Shaping a Minibinder for a Group II Intron Maturase Domain

A tryptophan stands out on one helix of the target, a group II intron maturase-specific domain-containing protein from Bacillota. Aromatic neighbors lie beside it, and a stretch of leucines and isoleucines, bordered by charged side chains, runs across the adjoining helical surface. The starting design for this site is a helical minibinder of 92 residues.

Target sequence: MQKLGVSNSYKVQKLNELIRGWINYFKIGSMKTLCAKLDSNIRYRLRMCIWKHWKTPQNRAKNLMKLGIEKNRAFHVAYAGYRIAYVCNKGAVNVAISNKRLTQFGLVSMLDYYTKRCVTC

Starting binder sequence: SEFERYLKKARKIAKKARKVLKKIKKAKKEGASKKKIRKLKRKLLMVRAKLLLTGMLMVLEIDPEGENKKSDMRKVRKLFKENIQMGKEANQ

Every structure and outcome described here comes from a computed model of the interface, not from measurement.

The binder's second helix lies along the site, from target F26 and L34, past the tryptophan, W22, to target K11 and C49. Its third helix covers target residues from Y10 to Y25, and its first helix supplies a hydrogen bond from Y6 to target R45. Substitutions always refer to the binder. Each design is built from, and compared with, the best one so far, called the incumbent.

The likely effect of M73L, in the third helix, is that predicted binding gets neither stronger nor weaker. Methionine rests against target K14, and leucine does the same, although binder V59 loses touch with target K11 and K14. A lysine has a hydrocarbon stem beneath its charged tip, which presumably suits either nonpolar partner. The starting design remains the incumbent.

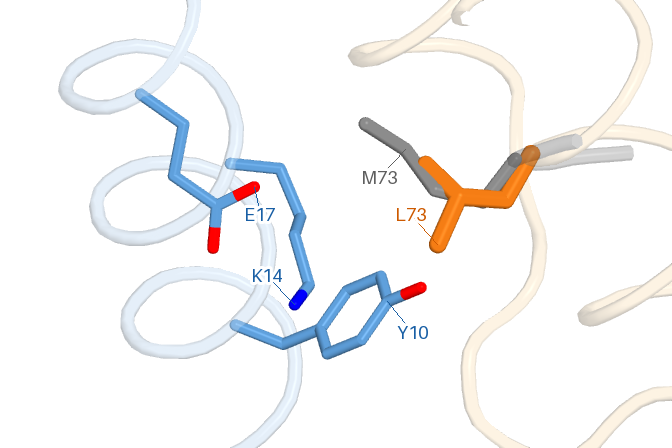
M73L is shown with target Y10, K14 and E17, with the old side chain gray, the new one orange and the target's residues blue. Throughout, dashed lines are the polar contacts of just the one model drawn; only those that persist from model to model count as bonds in the text.

Once K88R is made, near the end of the third helix, the modelled interaction with the target is preserved at the incumbent's level. Lysine and arginine both lie against target Y25. Each is long, flexible and positive, so the aromatic ring meets much the same chemistry. The substitution is not kept.

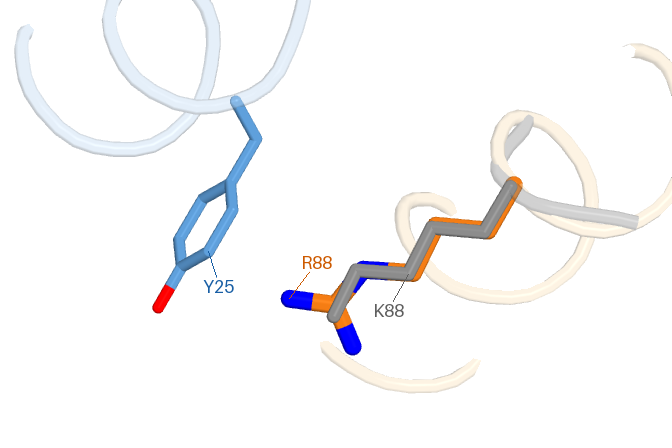
K88R is shown beside target Y25.

The K69P variant, altered at the start of the third helix, is predicted to bind about as well as the incumbent. Lysine leans on target Y10, whereas proline only grazes it. Binder I62 now meets that tyrosine and may compensate, while binder V59 slips away from target K11. The incumbent stands.

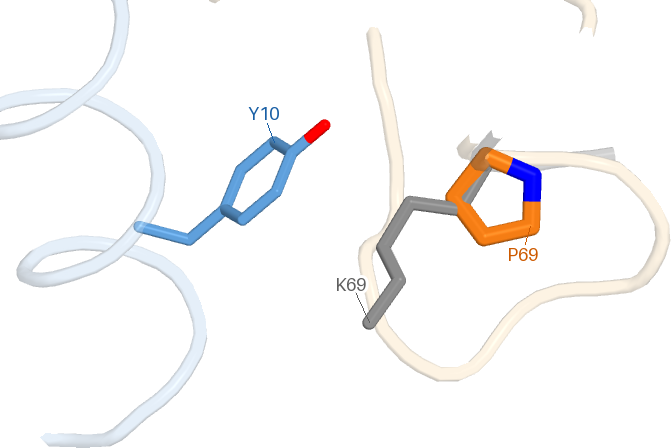
K69P is shown beside target Y10.

The L60N change, late in the second helix, is predicted to hurt binding. Leucine nestles among target K11, L15, R45 and C49, and its backbone forms a hydrogen bond with K11. Asparagine retains only the contact with C49, and binder M46 and V59 also part from target L34 and K11, respectively. The two side chains are similar in size, which suggests that a polar amide is poorly suited to this largely hydrocarbon pocket. Leucine stays.

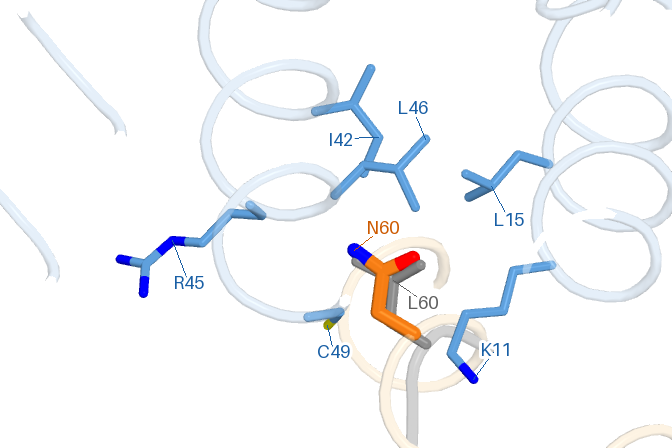
L60N is shown among target K11, L15, I42, R45, L46 and C49.

For R48F/L53D/L60V/F80M, the model indicates essentially unaltered binding to the target. Binder position 48 shifts from target W22 to F26, and position 53 from target N41 to L38. Valine at 60 keeps the backbone hydrogen bond but gives up leucine's packing, and methionine at 80 touches target L18 without reaching G21 or W22. Meanwhile binder A49 gains target W22, and binder L52 gains target L18 and M110. Gains may offset losses, but the individual effects cannot be separated, and none of these substitutions is adopted.

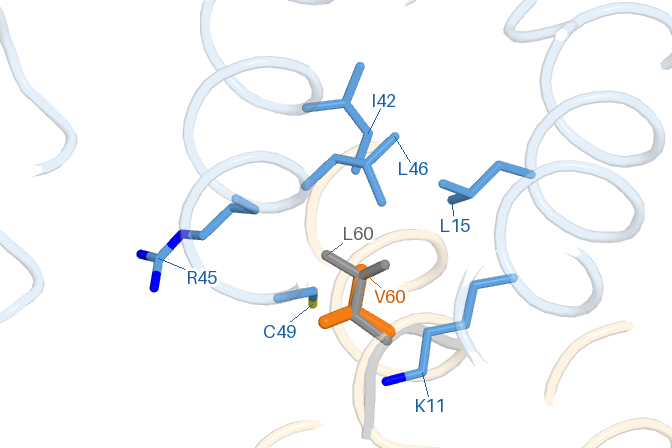
L60V is shown among target K11, L15, I42, R45, L46 and C49.

Taken as a set, R42E/M56Y/L57F/L60V appears to disfavor binding strongly in the model. The binder can no longer be placed reliably on the target, so there are no new contacts to interpret. In the incumbent, binder M56 fits among target L15, L18, I19 and I42, and binder L57 lies against target R45. Rigid rings might crowd these places, though the charge reversal at binder position 42 and the shorter side chain at 60 could also contribute. The design is dropped.

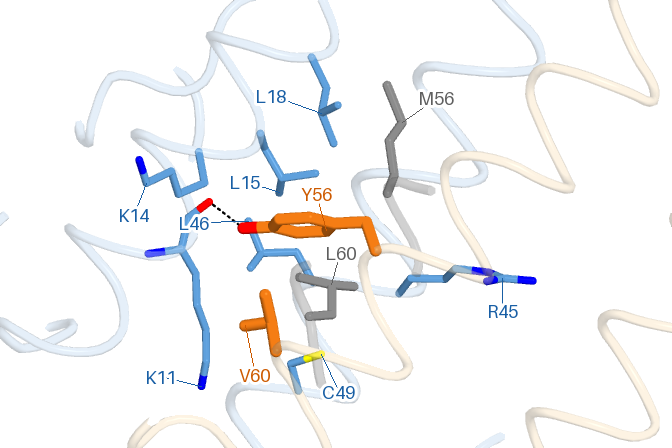
M56Y and L60V are shown with target K11, K14, L15, L18, R45, L46 and C49.

The likely effect of I84L, in the third helix, is little change in computed binding. Isoleucine contacts target W22 and Y25. Leucine keeps both and extends to target F26, while binder K88 loses Y25. This aromatic patch seems to accept either branching pattern, and the incumbent keeps its isoleucine.

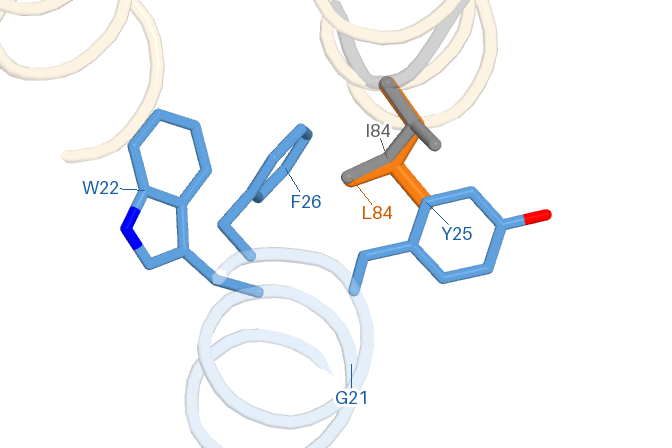
I84L is shown with target G21, W22, Y25 and F26.

Once L60H is made, the predicted interaction with the target is severely undermined. Histidine preserves the backbone hydrogen bond to target K11 and still meets target R45 and C49, but it no longer packs against K11 or L15. Binder V59 also separates from target K11 and K14. As with asparagine, polarity in the pocket is a plausible cause, although the contacts do not explain why histidine costs more. Leucine again stays.

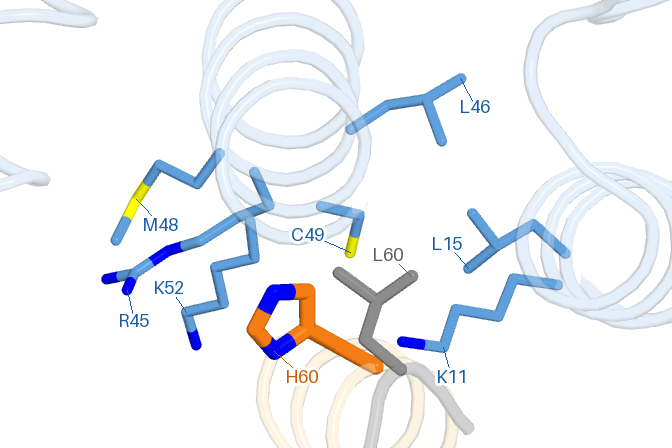
L60H is shown among target K11, L15, R45, L46, M48, C49 and K52.

The L45T variant, changed in the second helix, is expected to be neither a stronger nor a weaker binder than the incumbent. Leucine sits against target F26 and L34, whereas the smaller threonine merely brushes target I28 and L34. Binder L53 picks up target L38. A small, uncharged residue thus seems tolerable here, but it brings no advantage and is not retained.

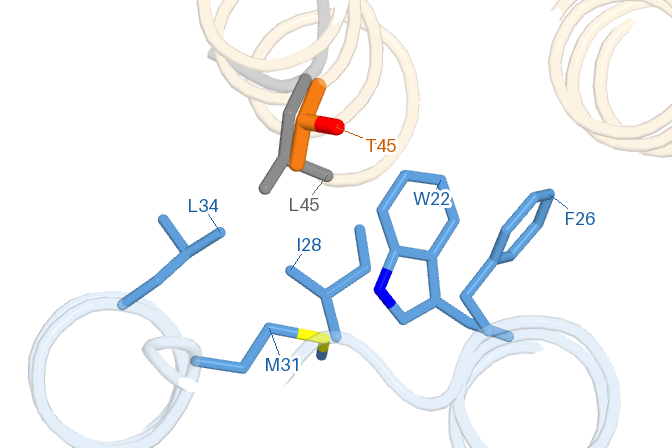
L45T is shown with target W22, F26, I28, M31 and L34.

The L52M change, midway along the second helix, is neutral for predicted binding. Leucine contacts target W22, and the longer methionine adds target L18 and I19. Binder M56 also reaches target M110. Broader contact need not mean a better design, perhaps because holding a flexible side chain still has a cost. The incumbent is unchanged.

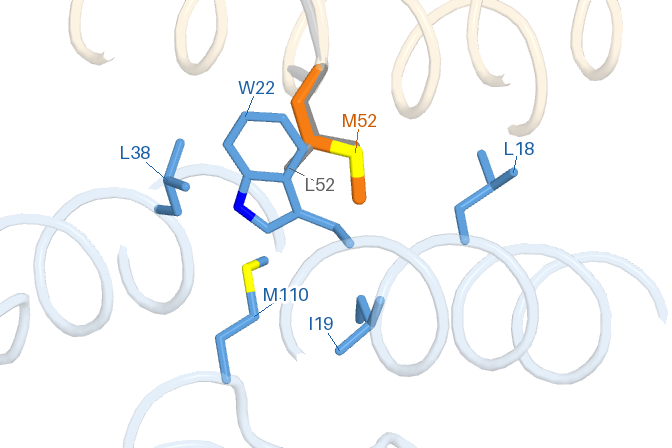
L52M is shown with target L18, I19, W22, L38 and M110.

For Y6F/R42V/L57A/L60I, the model indicates impaired binding to the target. Phenylalanine lacks tyrosine's hydroxyl, and the hydrogen bond from binder position 6 to target R45 disappears. Valine at 42 has no consistent partner, while alanine at 57 still touches target R45. Isoleucine at 60 keeps the backbone hydrogen bond but loses the packing against target K11 and L15. The losses at 6 and 60 are both reasonable suspects, and neither is isolated. The set is discarded.

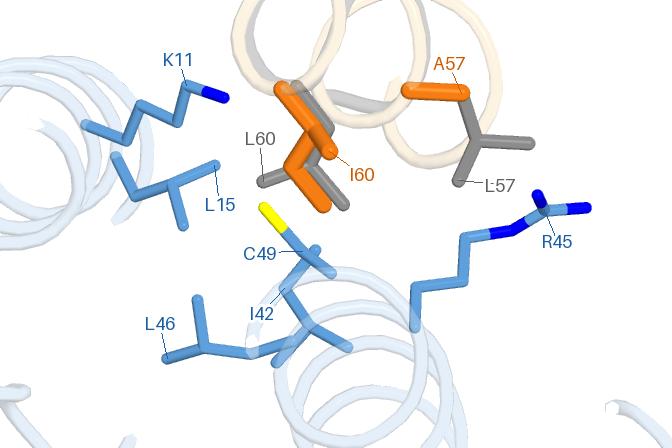
L60I and L57A are shown with target K11, L15, I42, R45, L46 and C49.

Taken on its own, R48S in the second helix appears to favor binding in the model. Arginine lies against target W22, whereas serine forms a hydrogen bond with it and touches target F26. Binder A49 now meets target W22, binder L52 meets target L18, and binder R42 forms a hydrogen bond with the backbone of target S30. Binder V59 and N83 lose target K11 and W22, respectively. A reasonable inference is that the small serine lets the helix settle closer while offering a partner to the tryptophan's ring NH. This design becomes the incumbent.

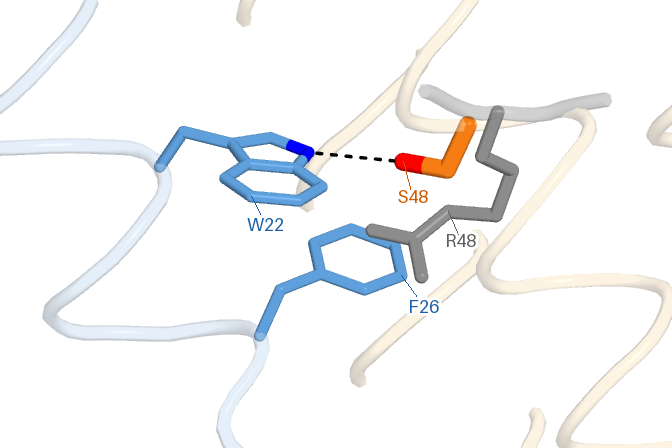
R48S is shown with target W22 and F26.

The likely effect of P64V, in the loop between the second and third helices, is that predicted binding matches that of the new incumbent. Proline contacts target S7 and Y10. Valine keeps these and adds target K11, which binder V59 also regains. The extra contact at this end of the site seems to be worth little, and the design is not adopted.

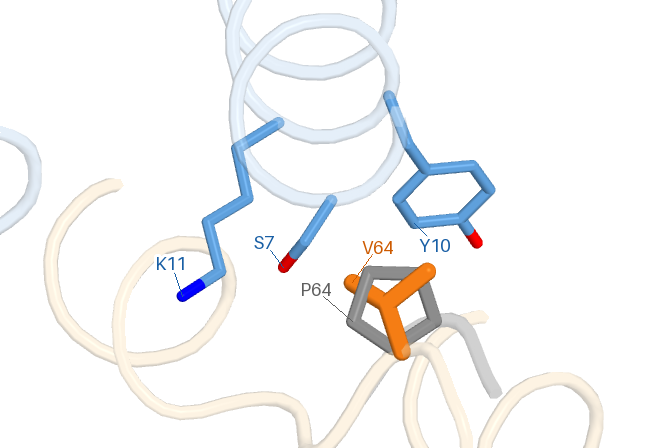
P64V is shown with target S7, Y10 and K11.

Once S48V/L53Y/G55V/L60W is introduced, the computed interaction with the target is undermined. Valine at 48 still touches target F26 but cannot make serine's hydrogen bond to W22, and the recently gained contacts of binder A49 and L52 vanish. Tyrosine at 53 trades target L38 for I42 and bonds to the backbone of target N41. Valine at 55, like glycine, hardly reaches target L18, and tryptophan at 60 exchanges target R45 for L46. New hydrogen bonds from binder N83 and N91 do not rescue the design. The combined bulk may disturb the seating of the second helix, and the R48S incumbent stands.

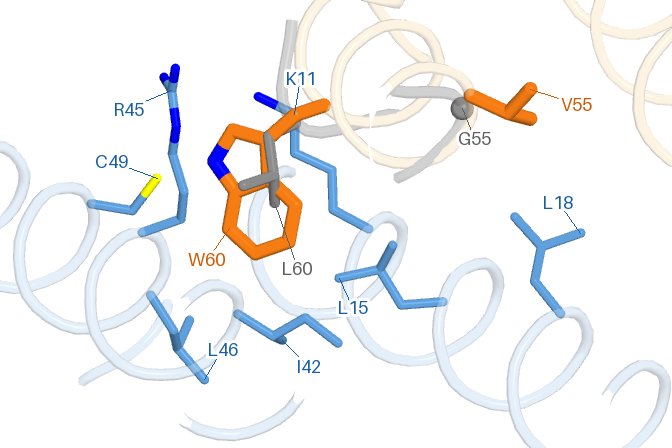
L60W and G55V are shown with target K11, L15, L18, I42, R45, L46 and C49.

The M73Y variant, built from the incumbent, is modelled as neither stronger nor weaker toward the target. Tyrosine keeps methionine's contact with target K14 and adds a hydrogen bond to target E17. Binder R77, however, loses its salt bridge to E17, along with its potentially repulsive approach to K14, and binder K88 leaves target Y25. One polar interaction seems to replace another, and methionine is retained.

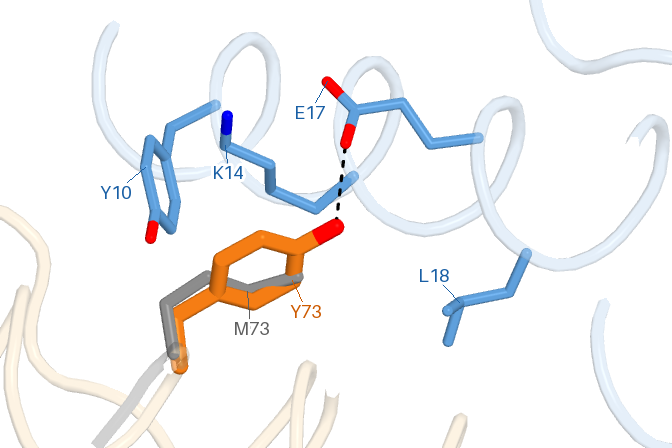
M73Y is shown with target Y10, K14, E17 and L18.

The R42M/L53F/P64V/F80A change is predicted to help binding. Phenylalanine at 53 keeps leucine's contacts with target L38 and N41 and extends to the nonpolar target I42. Valine at 64 again adds target K11, as does binder V59. Methionine at 42 gives up the hydrogen bond to target S30. Alanine at 80 withdraws from target G21 and W22 and only skims L18, while binder I84 moves onto G21.

Fuller hydrophobic coverage near position 53, or room freed at 80, could account for the gain. No single substitution can take the credit, and P64V alone makes little difference. All four are carried forward with R48S in the new incumbent.

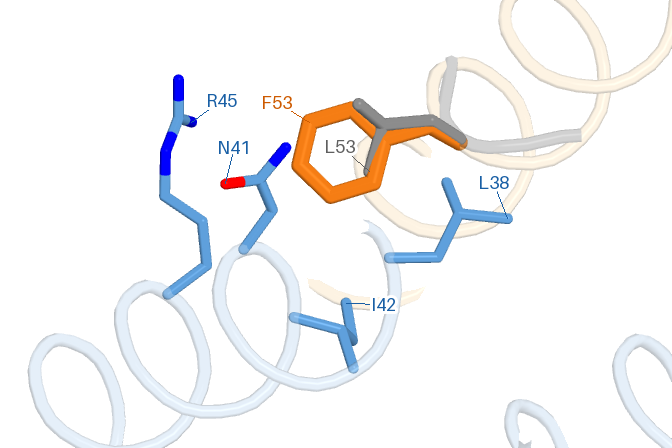
L53F is shown with target L38, N41, I42 and R45.

For K41W/M56W/V64I/I84Y, the model indicates greatly impaired binding to the target. Tryptophan at 41 rests on target I28, which lysine scarcely reaches, and isoleucine at 64 keeps valine's partners. Tryptophan at 56 retains target L15, I19 and I42 and adds L18, L38 and M110, while binder F53 shifts from target I42 to R45. Tyrosine at 84 adds target W22 and a hydrogen bond to the backbone of L18, as binder K88 loses target Y25. These contacts, mostly gains, do not explain the decline. Crowding at 56 is one possibility, consistent with the earlier design containing M56Y. The set is discarded.

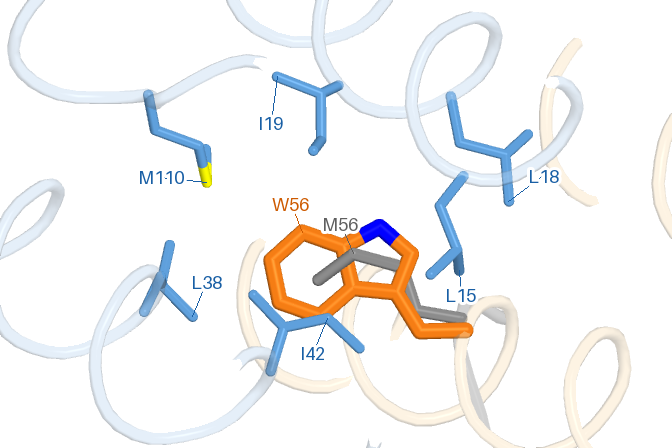
M56W is shown among target L15, L18, I19, L38, I42 and M110.

Taken on its own, V64T appears to be neutral for computed binding. Threonine resembles valine in shape and stays against target S7 and Y10, gaining a hydrogen bond to S7 but losing target K11. Elsewhere, binder K41 settles against target I28. The loop position seems to accept a hydroxyl about as readily as a methyl group, and valine stays.

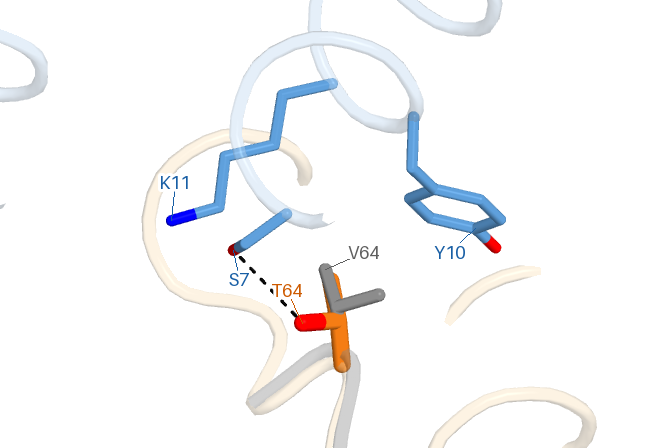
V64T is shown with target S7, Y10 and K11.

The likely effect of L45D is that predicted binding gets weaker. In this incumbent, leucine lies among target W22, F26, M31 and L34. Aspartate leaves that cluster and contacts only target I28. Since threonine also sheds packing, without penalty in the starting design, the probable difficulty is a negative charge beside a nonpolar patch, though the different backgrounds make the comparison imperfect. Leucine is kept.

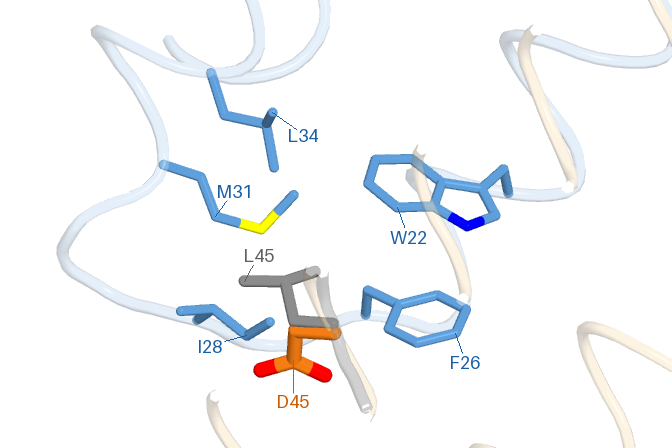
L45D is shown with target W22, F26, I28, M31 and L34.

The best design overall carries R42M/R48S/L53F/P64V/F80A. Its interface is modelled with confidence, and it is predicted to bind far better than the starting design.

Final binder sequence: SEFERYLKKARKIAKKARKVLKKIKKAKKEGASKKKIRKLKMKLLMVSAKLLFTGMLMVLEIDVEGENKKSDMRKVRKLAKENIQMGKEANQ

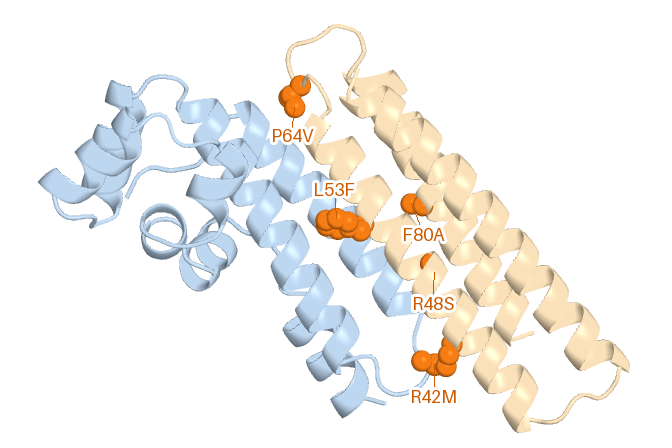
The final complex is shown with the target pale blue, the binder pale orange and the side chains that differ from the start as orange spheres.

Against this target, the predictions favor a mostly nonpolar face on the binder's second helix, with side chains sized to the surface. They favor a small hydrogen-bonding serine at 48 beside target W22, flanked by binder L45, A49 and L52. Farther along, the preferred combination has phenylalanine at 53 against target L38, N41 and I42, a flexible methionine at 56 among target L15, I19 and I42, and leucine at 60 between target K11, R45 and C49. Binder Y6 and R77 provide polar links to target R45 and E17, while binder positions 64, 69, 73, 84 and 88 tolerate the single substitutions tried.

The predictions most clearly discourage asparagine or histidine at binder position 60 and aspartate at 45, all polar groups facing hydrocarbon surfaces. They also caution against a large aromatic residue at 56, although that evidence comes only from combined substitutions.